Scientist: What surface of the target does this nanobody cover?

Colleague: A largely beta-strand surface of HypA, a hydrogenase maturation factor from an unclassified member of the Spirochaetota, where hydrophobic side chains lie among charged ones. All structures and binding changes here are computed, not measured.

Scientist: The target sequence is: MMRVFQPDRQFTEFTMHELSLAMSVREIVEDAAKQNGAKKVNEVNIIVGEFSSVSSDALEFAMDVAKKGSVFEEAKINIKTTKTILLCSQCNQETAMKDYIFKCGACESASVKIVSGDRMYVDSIDIEN

The starting nanobody is: QVQLVESVGGLVQPGDSLRLSCAASGPDFYIPVMAWFRQVPGKEREFVSHIIGEDRTNYADSVEGRFTISRDSAKRTVYLQMNTLAPEDTAAYYCAAVLEYDGILRLEEAYDSWGQGTLVTVSS

The two are predicted to dock like this:
């Protein structure tokens, strides 16, 4: 079993439909499988940032639809939420965000911006050759 | 459970360089923040450096310009290149990662996975 990392194709969700995202994921997985000579894909690992506007539950359902007839039809779809990281413009400290609270953990300023954890992407696939 | 394993440190002379590595293993496929902390015997563990995502880096004032943090996501490994080492850099160096904890990323409390530590000694 071989794990192939796919961090280059990331999405910032705007008005995206989860089925459209799932079909894009399918294209990415099939391309990666082809490039690596895979006979079968056993797992697809997807990362969803806390603040990506992507519903993990809706994406899971959409992936069950999107995988039909593909090289990964029988694959386990793993979706993991990852932390959103904030940068404070007042004190320049970074905070791992708590409970969607947009405030600096150090100085309590609301003058923060997201520097990580606002995207969705295919992290890796596990394949058989 | 994510496990972090640091490379073997060493005994070096003032002015030497040393590169530490820390490899992550386990079920987690992405680690949003990886960091280095260090502890001089008898003192509190202190922040050295972290990398947020692929390329946002910060350093403690005492090491900025001399140390460089980097990561290789394909190997799930973080590195600390330590140049121009001085006796005051003698410490146990710890790799740390943020997985699910919240908090200020320069403070050790934000990190929920830790390596065993590796000793770097810079002789006088």
């Amino acid at each position: 079993m071989m794990r192939v990392f796919q961090p280059d194709r990331q999405f910032t969700e705007f008005t995206m439909h989860e089925l459209s995202l799932a079909m894009s994921v399918r294209e990415i997985v099939e391309d990666a499988a082809k490039q690596n000579g895979a006979k079968k894909v056993n797992e697809v690992n997807i990362i969803v940032g806390e603040f990506s506007s992507v519903s993990s539950d809706a994406l899971e359902f959409a992936m069950d639809v999107a995988k039909k007839g593909s090289v990964f039809e029988e694959a386990k779809i793993n979706i993991k939420t990852t932390k959103t990281i904030l940068l404070c413009s007042q004190c320049n400290q970074e905070t791992a965000m708590k409970d969607y609270i947009f405030k600096c953990g150090a100085c309590e300023s609301a003058s923060v911006k997201i520097v990580s954890g606002d995207r969705m992407y295919v992290d890796s696939i596990d394949i058989e050759n | 459970q994510v496990q972090l394993v640091e490379s073997v440190g060493g005994l070096v002379q003032p002015g030497d360089s040393l590169r530490l590595s820390c490899a992550a293993s386990g079920p987690d496929f992405y680690i949003p923040v990886m960091a280095w902390f260090r502890q001089v015997p008898g003192k509190e563990r202190e922040f050295v450096s972290h990398i947020i995502g692929e390329d946002r880096t910060n350093y403690a004032d005492s090491v900025e310009g001399r140390f460089t943090i980097s990561r290789d996501s394909a190997k799930r490994t973080v590195y600390l290149q330590m140049n121009t080492l001085a006796p005051e850099d003698t410490a146990a160096y710890y790799c740390a990662a943020v997985l699910e904890y919240d908090g200020i990323l320069r403070l050790e409390e934000a990190y929920d996975s830790w390596g065993q530590g590796t000793l770097v000694t810079v002789s006088s």

Colleague: Numbering runs sequentially along each chain, not by an antibody scheme. Each trial makes one substitution in the parent, the best binder so far, and only improvements carry forward.

Scientist: In CDR1, V33 rests against target I85. Does the V33→I variant lose predicted affinity?

Colleague: Yes, a great deal. No reliable pose emerges, so contacts cannot explain it, though there may be no room for the extra carbon.

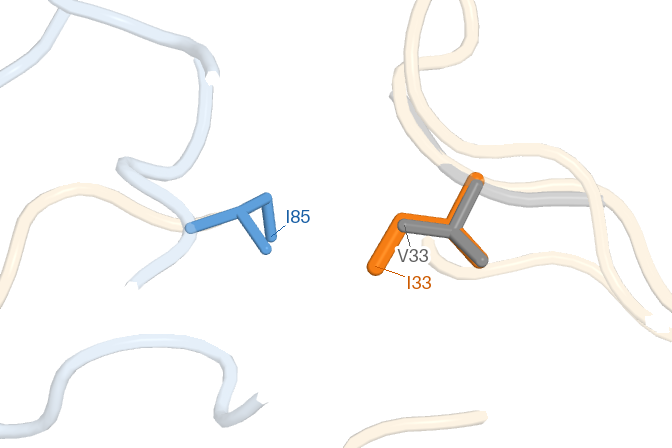
V33→I on the parent's pose near target I85, with the old side chain gray, the new one orange and target residues blue. These views use one predicted model apiece and draw its polar contacts as dashes; some don't hold up in repeat predictions, and the text doesn't count them.

Scientist: I104 in CDR3 contacts target G105 and A106. Assume I104→S is introduced. Is binding predicted to drop?

Colleague: Yes, sharply, and the binder's placement becomes uncertain. Small, polar serine probably cannot replace isoleucine's hydrophobic contact.

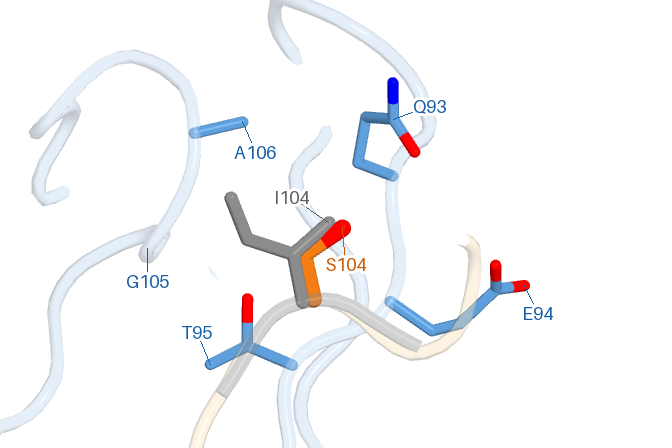
I104→S on the parent's pose, near target Q93, G105 and A106.

Scientist: R56 in CDR2 lies against target L87 and V115 and forms a salt bridge with E94. Is R56→Y favourable or unfavourable for binding?

Colleague: Favourable, by prediction, and this becomes the parent. Tyrosine hydrogen-bonds to target E94 and packs against it and V115, while binder R106 gains a salt bridge to E94. The ring seems to supply both packing and a polar partner, with another arginine balancing the charge.

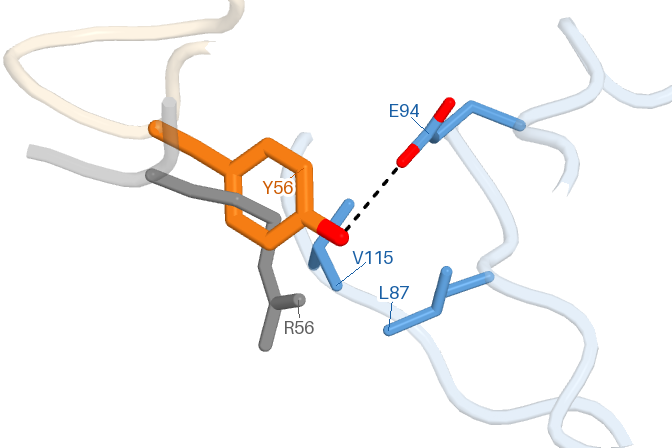
R56→Y with target L87, E94 and V115.

Scientist: G53 in CDR2 only grazes target S116. Does G53→Y favour binding or disfavour it?

Colleague: It strongly disfavours predicted binding. Tyrosine contacts target T82, I85, S116 and G117 and hydrogen-bonds to the K83 backbone. But binder D28 loses its salt bridge to target K80, and binder Y30 and V33 lose contact with target T82 and I85, respectively. Fitting the ring apparently costs CDR1 more than it adds.

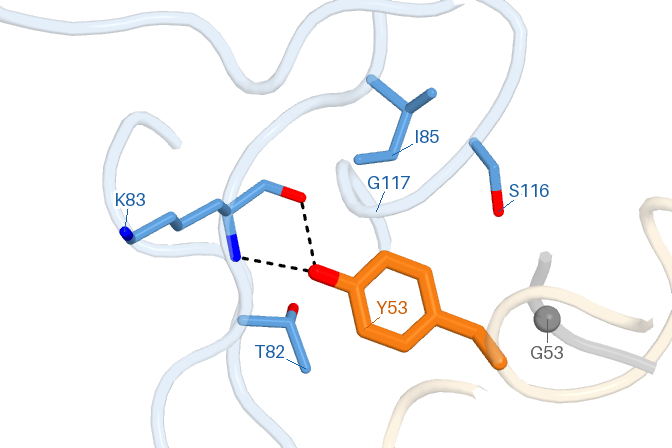
G53→Y with target T82, K83, I85, S116 and G117.

Scientist: D102 in CDR3 forms a salt bridge with target K83 and touches K98. Say we introduce D102→L. Gain, loss, or no real change?

Colleague: A large predicted loss, with no dependable pose. Leucine presumably suits two neighbouring lysines less well than an acid does.

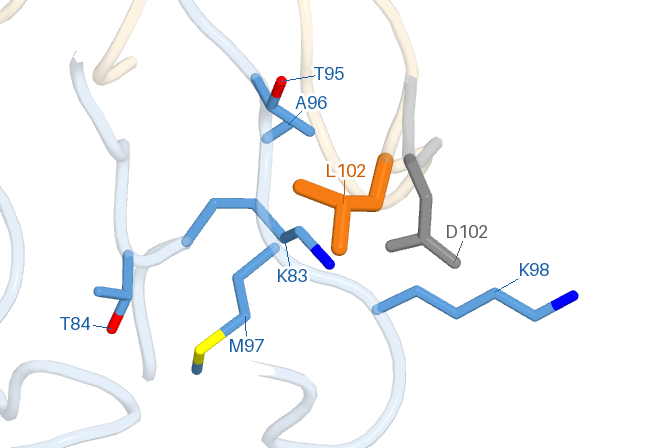
D102→L on the parent's pose, near target K83, M97 and K98.

Scientist: E100 in CDR3 just brushes target K83. Does the E100→W variant lose affinity?

Colleague: Yes, computed affinity falls steeply. There is no trustworthy pose to show why, but slight contact evidently need not mean a large ring is welcome.

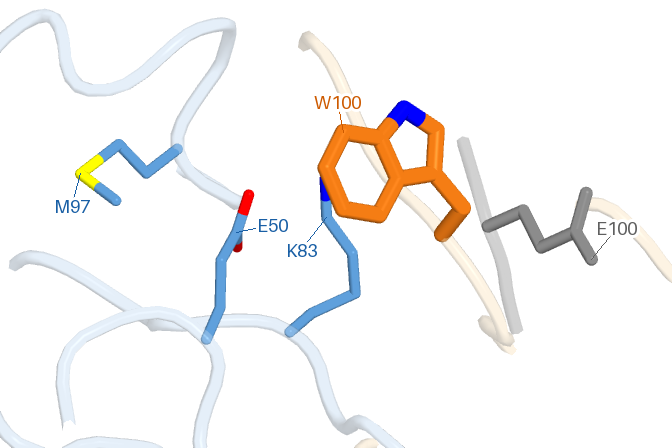
E100→W on the parent's pose, near target E50, K83 and M97.

Scientist: G103 in CDR3 shares a backbone hydrogen bond with target A96. With G103→M, is binding predicted to drop?

Colleague: Yes, by a lot, and no clear binding arrangement remains. The loop may need glycine's small size or its unusual backbone freedom.

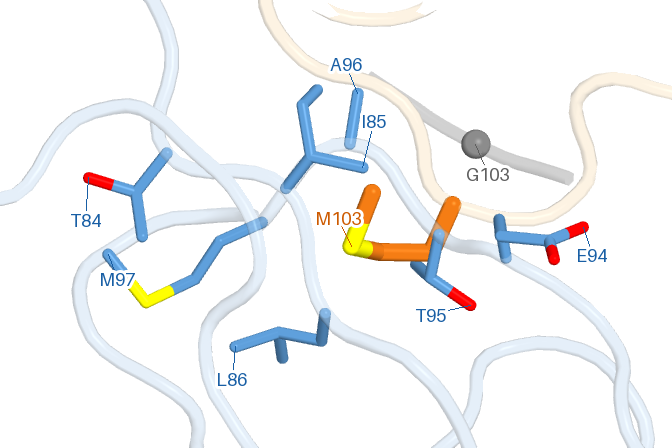
G103→M on the parent's pose, near target I85, T95 and A96.

Scientist: And G103→I, at that same glycine facing target A96: favourable or unfavourable?

Colleague: Strongly unfavourable in the prediction, again without a reliable pose. Flexible and branched side chains both fare badly, which suggests that added bulk is the trouble.

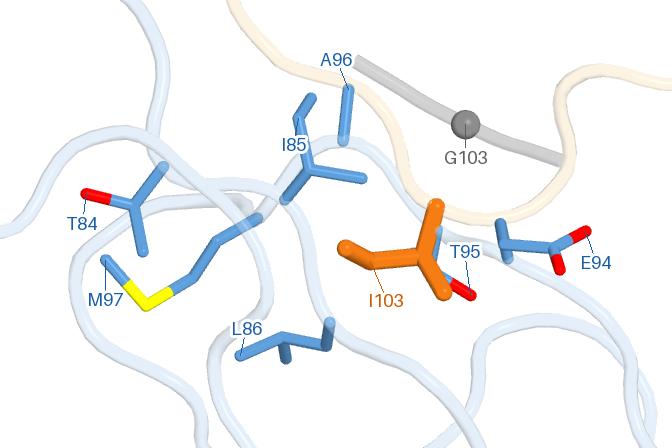
G103→I on the parent's pose, near target I85, T95 and A96.

Scientist: L105 in CDR3 sits against target I85, E94 and T95, with a backbone hydrogen bond to E94. Does L105→R favour binding or disfavour it?

Colleague: It disfavours modelled binding. The binder adopts a different pose, in which arginine makes no consistent target contact. A charged side chain is probably a poor partner for target I85.

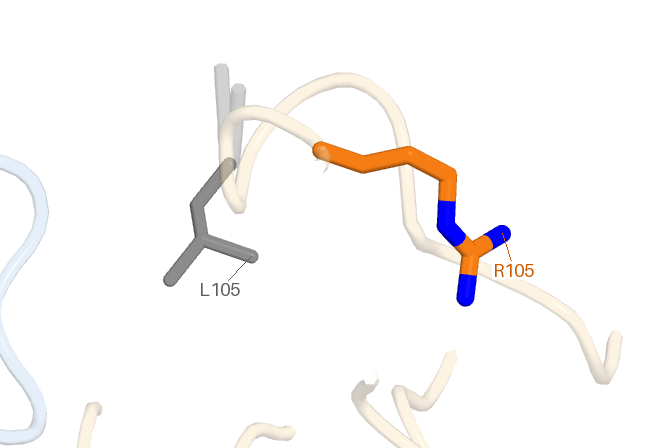
L105→R with the parent laid onto the new pose and no target residue near enough to draw.

Scientist: P32 in CDR1 makes only glancing contact with target T82 and K83. Say we introduce P32→Q. Gain, loss, or no real change?

Colleague: A large predicted gain, so the parent now carries Q32 and Y56. Glutamine packs against both target residues and hydrogen-bonds to the K83 backbone and S116. Binder E54 gains a hydrogen bond to target Y121, and binder Y101 settles against target K83 and I85. Meanwhile, binder V33 leaves target I85, binder D102 leaves target K98, and binder G103 loses its bond to target A96. The amide's reach to two polar partners, together with the other new contacts, likely outweighs those losses.

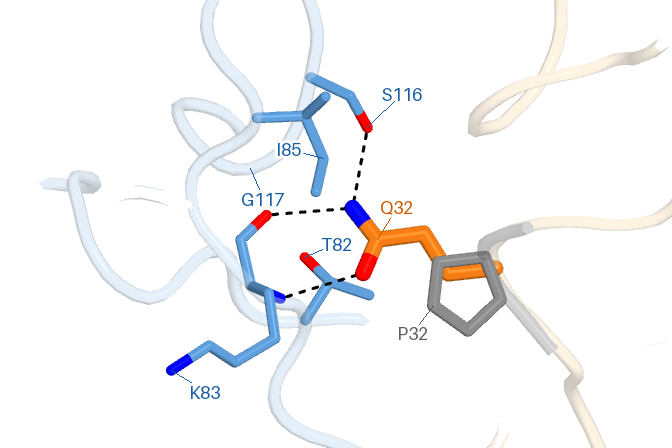
P32→Q with target T82, K83 and S116.

Scientist: Binder Q32 now engages target T82, K83 and S116. Does the Q32→Y variant lose affinity?

Colleague: Yes, predicted affinity is lost. Tyrosine keeps the target T82 contact and S116 hydrogen bond and adds a bond to the G117 backbone, but gives up K83. Binder Y101 takes over the K83 backbone bond while leaving target A96, and binder Y30 trades target T82 for D123. Slimmer glutamine seems to fit its neighbours better.

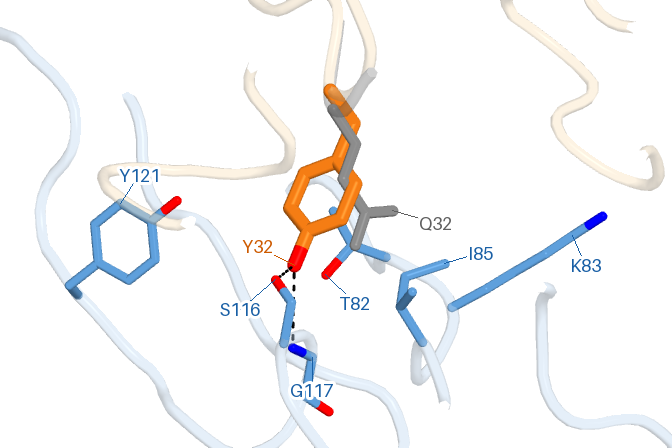
Q32→Y with target T82, K83, S116 and G117.

Scientist: H50 in CDR2 lies just within reach of target E94. Assuming H50→D, is binding expected to drop?

Colleague: Yes, it is expected to fall heavily. The pose is uncertain, but repulsion between aspartate and target E94 is a plausible cause.

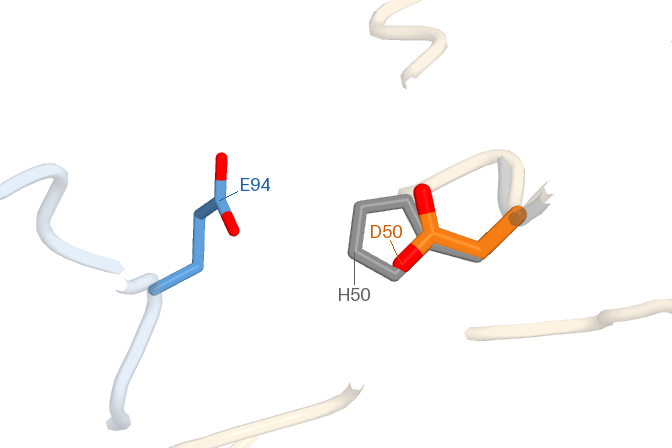
H50→D on the parent's pose, near target E94.

Scientist: Y30 in CDR1 leans on target I47 and T82. Is Y30→E favourable or unfavourable?

Colleague: Very unfavourable for computed binding. Glutamate still touches target I47 and hydrogen-bonds to Y121, but sits near negatively charged D123. Binder D28 loses its salt bridge to target K80. Binder E54 loses its bond to target Y121, though it also escapes D123. Lost ring packing and the new repulsion probably both contribute.

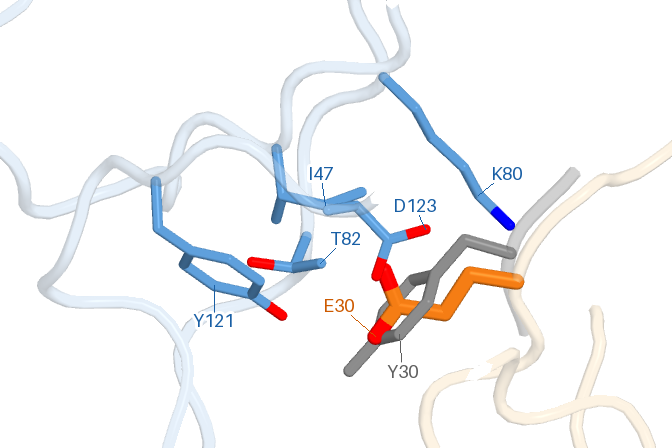
Y30→E with target I47, K80, T82, Y121 and D123.

Scientist: Does Y30→D, replacing that same ring on target I47 and T82, favour binding or disfavour it?

Colleague: It is predicted to disfavour it, though less severely. Aspartate leaves both residues for target K80, touching it and bonding to it through the binder backbone. Binder F29 loses contact with target N78 and D123, and binder E54 again loses its hydrogen bond. Neither acid seems able to replace the ring's packing.

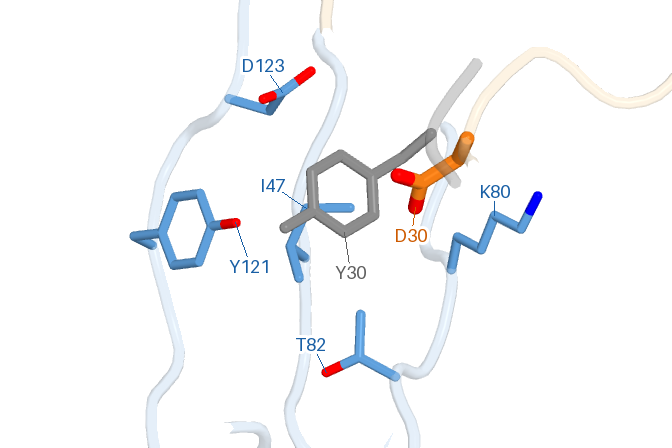
Y30→D with target I47, K80, T82, Y121 and D123.

Scientist: Back to binder Q32, which contacts target T82 and bonds to K83 and S116. Say we introduce Q32→E. Gain, loss, or no real change?

Colleague: A large loss in predicted binding. Of those contacts, only the S116 bond survives, and binder E54 loses its bond to target Y121 and its proximity to D123. Glutamate has nearly glutamine's shape but is charged and cannot donate a side-chain hydrogen bond, so the neutral amide probably matters.

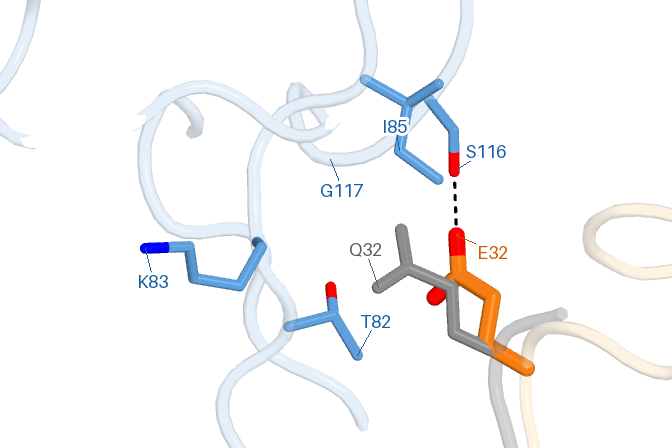
Q32→E with target T82, K83 and S116.

Scientist: I52 in CDR2 nestles against target I85 and E94. Does the I52→Y variant lose affinity?

Colleague: Yes, modelled affinity drops greatly. Tyrosine keeps both contacts, reaches target V115 and hydrogen-bonds to E94, while binder Q32, D102 and G103 gain contacts too. However, binder Y56 loses its hydrogen bond to target E94, and binder E54 its bond to target Y121. The larger ring may disturb better-placed neighbours, although the contacts do not fully explain so large a loss.

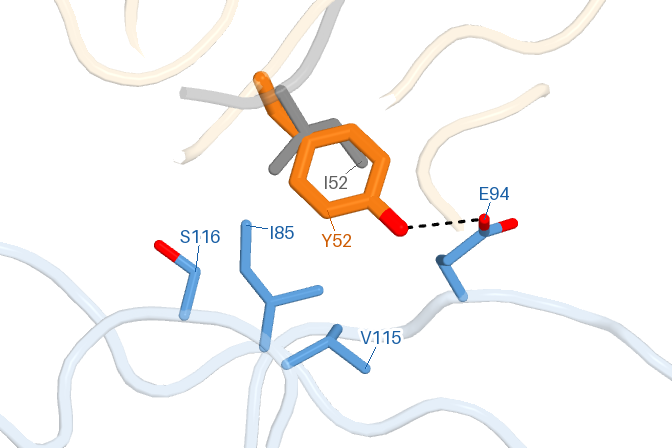
I52→Y with the parent laid onto the new pose, near target I85, E94 and V115.

Scientist: Binder L105 covers target I85 and E94 and still bonds to the E94 backbone. Assume L105→T. Is binding predicted to drop?

Colleague: Yes, steeply, with no convincing pose. Taken with the arginine result, this suggests the site needs leucine's hydrophobic bulk.

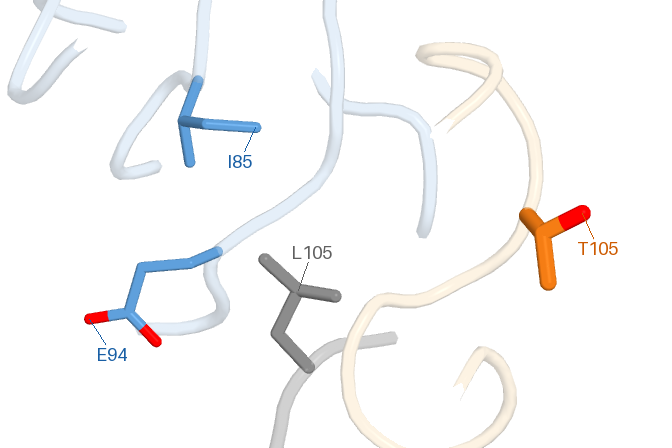
L105→T on the parent's pose, near target I85 and E94.

Scientist: Which design is best overall?

Colleague: The one carrying R56→Y and P32→Q. It is predicted to bind far better than the start, with a confidently modelled interface. Its sequence is: QVQLVESVGGLVQPGDSLRLSCAASGPDFYIQVMAWFRQVPGKEREFVSHIIGEDYTNYADSVEGRFTISRDSAKRTVYLQMNTLAPEDTAAYYCAAVLEYDGILRLEEAYDSWGQGTLVTVSS

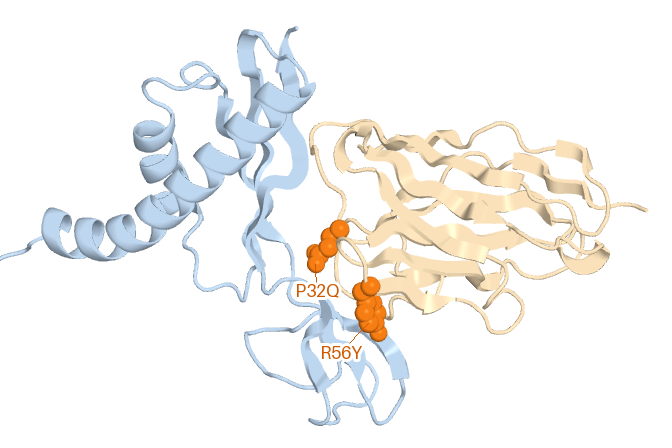
The final complex, with the target pale blue, the binder pale orange and the substituted side chains Q32 and Y56 as orange spheres.

Scientist: So what does this target want from a binder?

Colleague: In CDR1, the predictions favour a neutral amide at 32, bonding to target K83 and S116, and a ring at 30 over target I47 and T82. Binder F29 adds broad packing and binder D28 pairs with target K80, though neither is varied here.

Around target I85, they favour aliphatic side chains at binder 52 and 105, with binder Y101 alongside and hydrophobic I104 reaching target A106. Target E94 is best served by tyrosine at binder 56, supported by binder N58 and R106.

They argue against acids at binder 30, 32 and 50, added bulk at 33, 52, 53, 100 and 103, leucine in place of D102, and polar replacements at 104 and 105. New contacts alone do not ensure better predicted binding, since a substitution also has to be judged by what its neighbours give up.